# Minibinder swaps against a CinA-like protein

The target is a CinA-like protein from Actinomycetes.

Target sequence: MSTERIEGDAAQPEERVDSDADLEDLCAEIADLADRAGLRIATAESLTAGNIAANLGRAPSSGRWFRGGVVAYAEEVKHGLLRVPDGPVVSEASARAMAAGVADLTGANLAVAVTGEAGPDTDEDVPAGTVWFGLADHGEVTAERVVFDGDPPEVLAATIEHSLRLLRDHGRERAR

Starting binder: RRDLASLIEEVENEEDGVHVVLALVDEDGNIVLIYEDEDGQYYVVRVEDGEETTEAIDEEEMLRVAREEAREAAQ

Backbone model:
């Protein structure tokens, strides 16, 4: 009768987004938050090859709040558009520069950047599954590193989900 | 009708080594996409009113177009 716990106390289903439908719900919430908080959102991607942007572009009324994105594969794009410094691509410095650079380029007040190694190779001496996330939020730039488990497709999917959750979480703070 | 997600996928699946550089959509659904092929050649794709055009551009023009289009999308 009295149950203080719902299944998944440590890993509740509503806190996991593992499907296209769950990503759609996440993006729909981002769209609502963007409308309420006046967000202008942009993305800078490397390993995810534009798939974060694709998800946001499918969201409701995305043209009103989604500025677009940059896929920073080529050196000219990294340095010429985003002003990424020389050095390791999978790094805090690169993630910060990508987020700040795309925010400046597009006029976005909220931007997420991702750079990482899906594997199985270990370029730049980082574990496979290592992803740096950069976030630029109204001029404040932060970064975080996550090492995801799984094969490359699983790492890419987790990266996309985490990026959208960062955008949603920051949007929620702005909409308060 | 073409959306941003399908265009990104089509460009990246067209040939190995082809990469999106910039993808923008405005509130009317017009799309600007810049991509680079495996030889380092840039192209700008525009989708307006259901019509798609592609033009080859060099690096200096790619940077200038990207900045101009991104600024316009932000306004």

All structures and effects here are computed, and none has been confirmed by experiment.

## Step 1: L63I

Binder L63, in helix 2, packs on target G80 and L81. Swapped into the starting design, our first reference, L63I leaves predicted binding about the same. Isoleucine keeps the L81 contact, which may be enough, although G80 drops out and binder A73 loses its hydrogen bond to target R67. The reference stays.

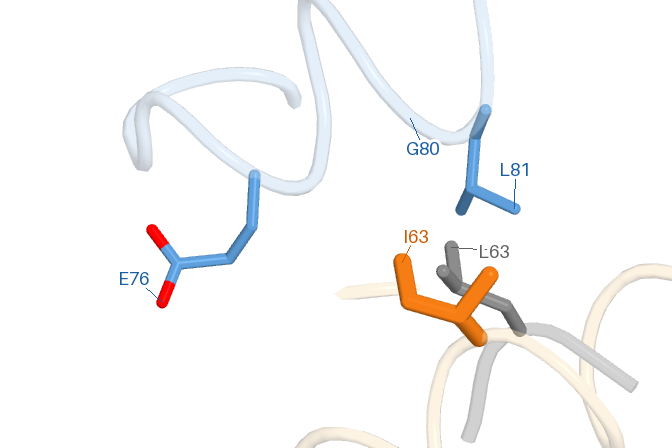
L63I beside target E76, G80 and L81, with the old side chain gray, the new one orange and target residues blue. These views use one predicted model apiece and draw its polar contacts as dashes; the text counts only contacts that most of the models share.

## Step 2: A66E

Binder A66, also in helix 2, rests against target L81. A66E strongly disfavors predicted binding. The model cannot place the binder reliably, probably because a long, charged side chain fits poorly against that hydrophobic leucine. A66 is kept.

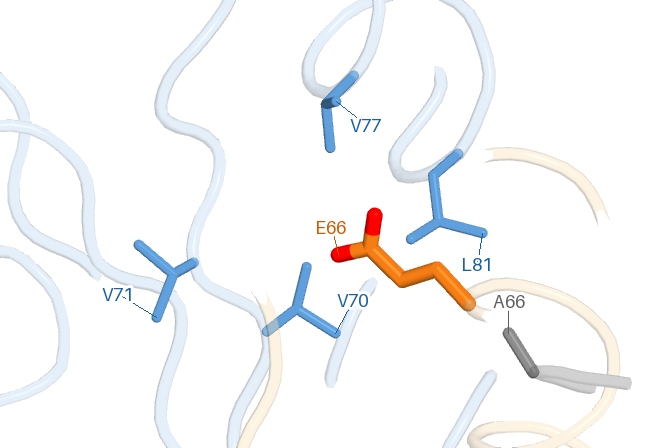
A66E with target V70, V71, V77 and L81.

## Step 3: A5L

In helix 1, binder A5 packs on target A54 and R58. Variant A5L is predicted to be a weaker binder. Its position on the target becomes uncertain, suggesting that leucine is too bulky where these helices meet. Alanine stays.

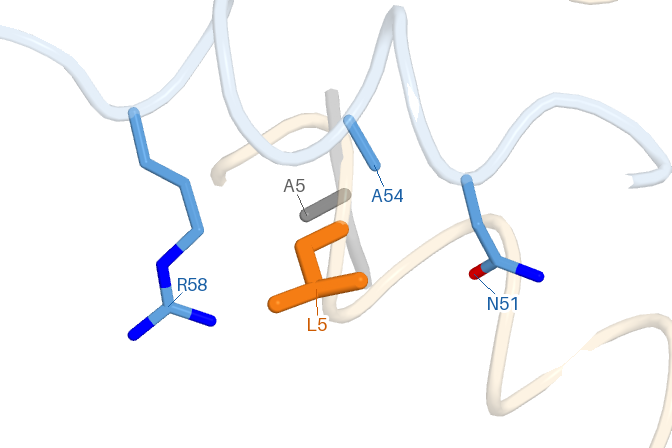
A5L near target N51, A54 and R58.

## Step 4: L24N

Binder L24, in strand 1, only grazes target R67, G68 and G69. Swapped into the reference, L24N impairs modelled binding. No dependable pose emerges. Asparagine is polar and a poor strand former, so it may unsettle the strand that pairs with the target. The swap is dropped.

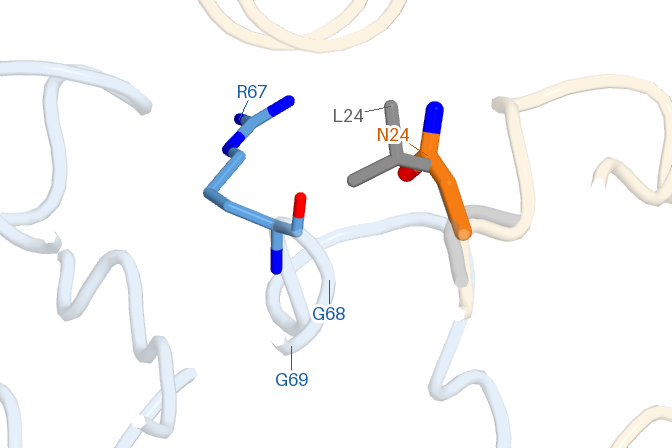
L24N alongside target R67, G68 and G69.

## Step 5: L22Q

On the same strand, binder L22 lightly touches target G69 and V70. L22Q disfavors predicted binding. The docking is again uncertain, perhaps because a polar amide suits neither V70 nor the binder's own hydrophobic packing. L22 is retained.

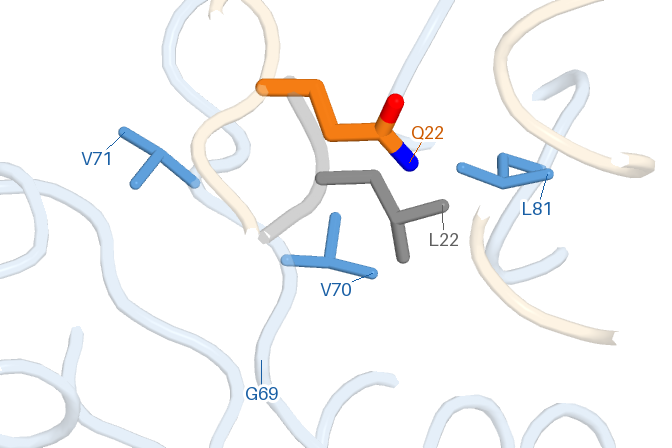
L22Q with target G69, V70, V71 and L81.

## Step 6: E36L+A74Y

Binder E36, in strand 2, lies near the like-charged target E76, while binder A74, in helix 2, brushes target R67, T106 and G107. Variant E36L+A74Y is predicted to bind much like the reference. L36 has no lasting target contact, and Y74 packs on target R67 and T106, with a hydrogen bond from its backbone to R67. The contacts do not explain why lost repulsion and added packing bring no gain. Neither swap is kept.

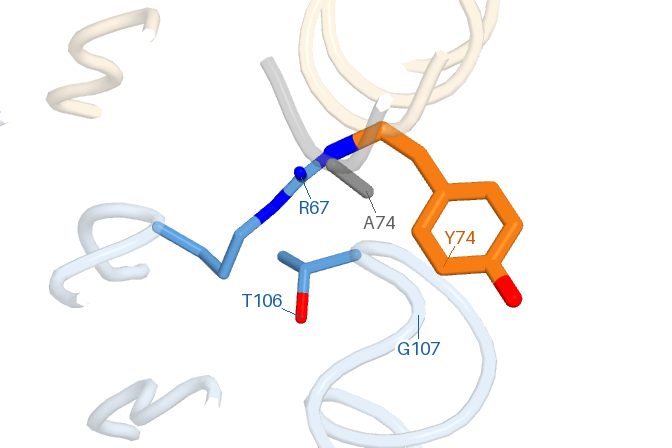
A74Y beside target R67, T106 and G107.

## Step 7: D26S

Binder D26, in strand 1, makes glancing contact with target G63. Swapped in, D26S leaves computed binding essentially unchanged. Serine touches G63 just as lightly, so the charge seems to matter little. The reference stands.

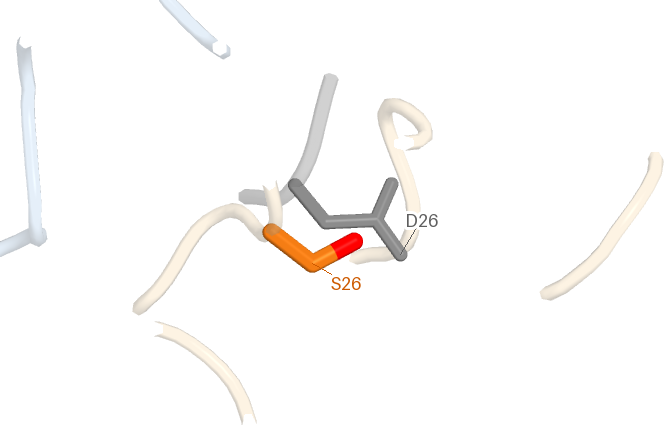
D26S, with no target residue close enough to draw.

## Step 8: L24N+E27W

Binder L24 skims target R67, G68 and G69, and the binder's loop residue E27 skims target G63. L24N+E27W disfavors predicted binding. The complex has no reliable arrangement, as with L24N alone, so that swap could account for the loss. The tryptophan's own effect is unknown, and both are dropped.

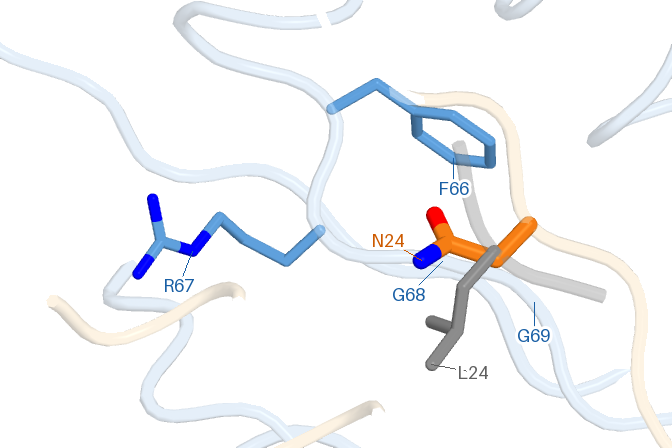
L24N with target F66, R67, G68 and G69.

## Step 9: R1S

R1, at the binder's N-terminus, has no consistent target contact. Variant R1S is modelled as roughly equivalent to the reference. Serine is equally detached, which likely explains the outcome, though binder A73 loses its hydrogen bond to target R67. R1 stays.

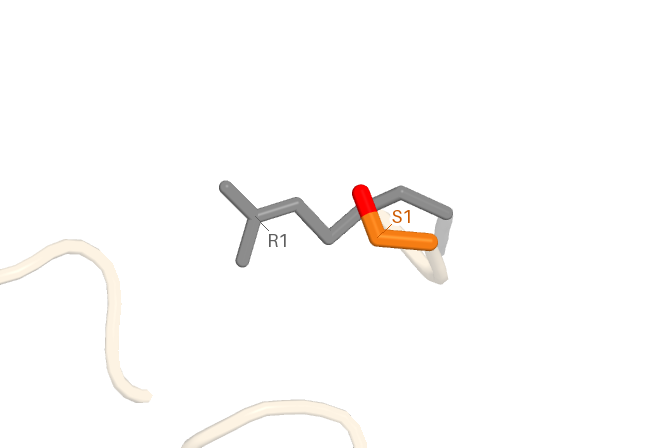
R1S, with the old binder laid onto the new pose and no target residue near enough to draw.

## Step 10: L22Q+E59H

Binder L22 grazes target G69 and V70, and binder E59, in helix 2, packs on target E76 despite their shared charge. Swapped in together, L22Q+E59H impairs predicted binding. The pose is unreliable. L22Q does this on its own, so any benefit from easing the repulsion may be hidden. Neither swap carries forward.

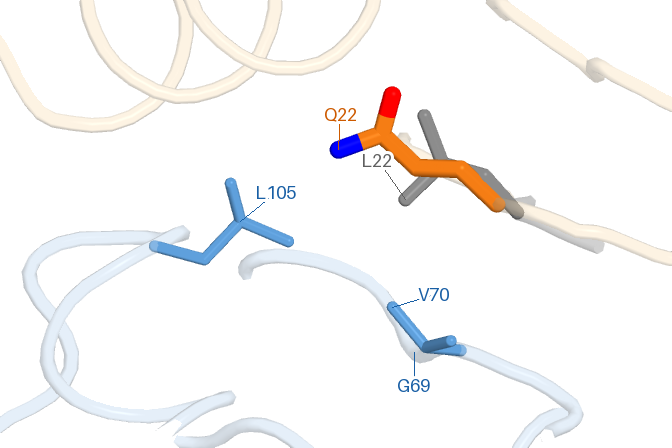
L22Q near target G69, V70 and L105.

## Step 11: A73V

Binder A73, near the end of helix 2, hydrogen-bonds through its backbone to target R67. A73V favors predicted binding. Valine packs on R67 in place of that bond, and its extra methyl groups plausibly cover the nonpolar part of the arginine side chain. This design becomes the reference.

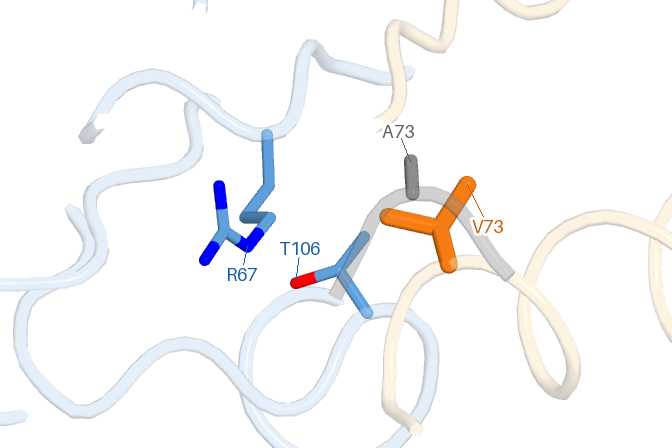
A73V beside target R67 and T106.

## Step 12: A70D

Binder A70, in helix 2, packs on target L105. Variant A70D is predicted to be a far weaker binder. The model finds no convincing placement. Aspartate probably buries a charge against the leucine, and it also suits helices less well than alanine. A70 is kept.

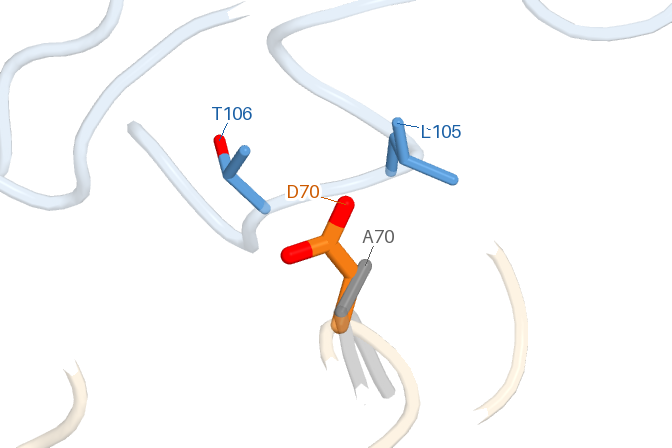
A70D with target L105 and T106.

## Step 13: R71Y

The neighboring binder residue, R71, makes only marginal contact with target L105. Swapped into the reference, R71Y impairs computed binding. Tyrosine's contact with L105 is just as marginal, so the contacts offer no explanation. R71 remains.

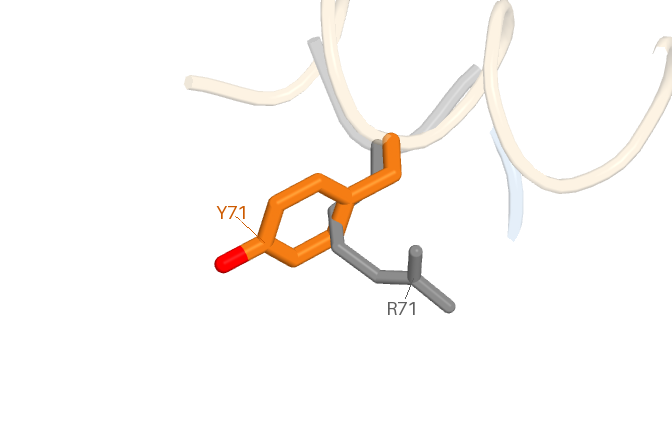
R71Y, with no target residue within drawing range.

## Step 14: V20L

Binder V20, in strand 1, packs on target V71. V20L strongly favors predicted binding. Leucine still packs on V71, and its longer reach may fill this hydrophobic site better and reseat the binder. Elsewhere, binder L22 now packs on target V70 and binder E12 hydrogen-bonds to the backbone of target N51, while binder V21 loses target V77. The reference now carries V20L and A73V.

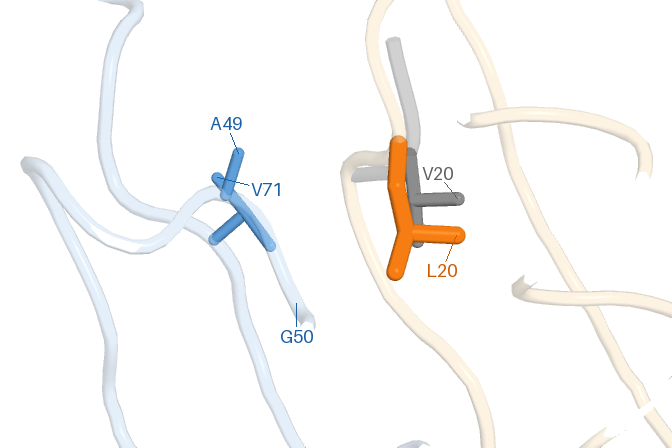
V20L with target A49, G50 and V71.

## Step 15: E9D+V25Q

Binder E9, in helix 1, forms a salt bridge with target R58. Binder V25, in strand 1, packs on target R67 and pairs with its backbone. Variant E9D+V25Q is predicted to be an improved binder.

D9 keeps the salt bridge. Q25 keeps the backbone pairing, packs on target G63, and hydrogen-bonds to target S62 and the backbone of target F66. Binder E27 gains a backbone pairing with G63, binder A5 packs on target A54, and binder V73 gains a backbone hydrogen bond to target R67. Binder E12 loses its contacts with target G50 and N51. Glutamine's amide appears well suited to this polar edge, but neither swap is tested alone, so the gain belongs to the pair. Both join the reference.

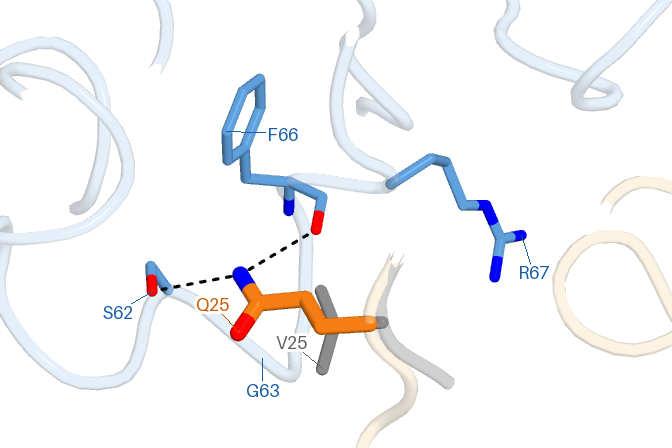
V25Q among target S62, G63, F66 and R67.

## Step 16: V18T+L63F

The binder's loop residue V18 has no persistent target contact, and binder L63 packs on target G80 and L81. Swapped in, V18T+L63F makes little difference to predicted binding. T18 stays clear of the target, while F63 keeps both contacts and reaches target E76. Binder L22 and E59 lose their packing on target V70 and E76, respectively, which may offset the ring's added contact. The reference is unchanged.

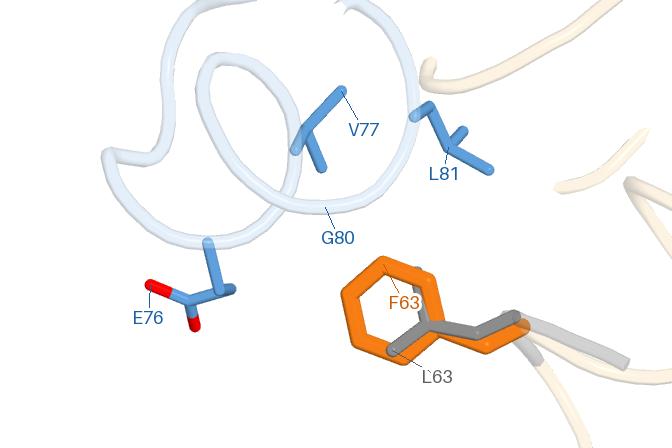
L63F beside target E76, V77, G80 and L81.

## Step 17: E12F+D58T

Binder E12, in helix 1, brushes target A49, G50 and N51, while the binder's loop residue D58 makes no regular contact. E12F+D58T has a roughly neutral influence on predicted binding. F12 packs on those same target residues, and T58 remains uninvolved. Binder L24 gains packing on target G68 as binder A5 loses target A54, so contacts may simply be traded. Neither swap is kept.

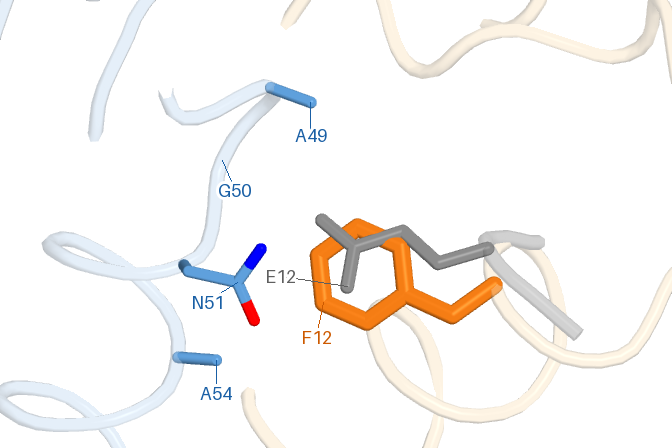
E12F with target A49, G50, N51 and A54.

## The final design

The best design comes from step 15 and carries E9D+V20L+V25Q+A73V. It is predicted to bind far better than the start, with a confidently modelled interface.

Final binder: RRDLASLIDEVENEEDGVHLVLALQDEDGNIVLIYEDEDGQYYVVRVEDGEETTEAIDEEEMLRVAREEAREVAQ

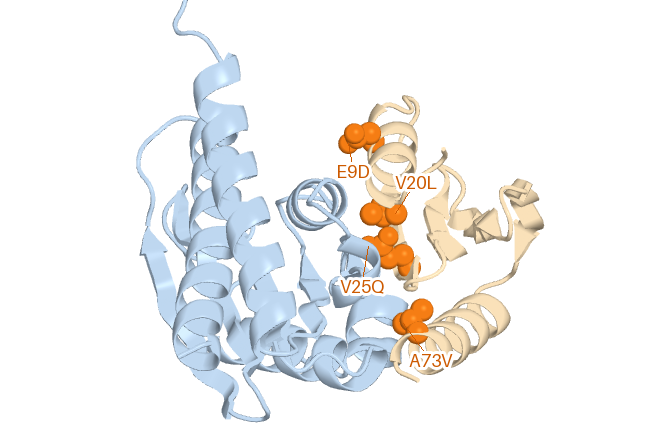
The final complex, with the target pale blue, the binder pale orange and side chains that differ from the start as orange spheres.

## What this target wants

The predictions favor a binder strand running along the target's strand, with the backbones of binder V21, A23 and Q25 pairing with target V71, G69 and R67. Leucine is preferred over valine at binder position 20, against target V71. Binder positions 22 and 24 favor leucine over the polar amides tried, even where direct contact is light. At the strand's end, the favored design has binder Q25 hydrogen-bonding to target S62 and F66, and binder E27 forming a salt bridge with target R64.

Helix 1 packs binder L4 on target F66 and binder I8 on target A53 and A54. The predictions favor a small residue at binder position 5, and an acid at position 9 supplies the salt bridge to target R58.

On helix 2, the model favors alanine at binder positions 66 and 70, facing target L81 and L105. Acids there cause the largest predicted losses and are the main thing to avoid. Binder position 73 prefers valine to alanine beside target R67, position 71 prefers arginine to tyrosine, and position 63 tolerates the hydrophobic residues tried. Variants with added aromatics at binder positions 12, 63 or 74 make more local contact without a predicted gain.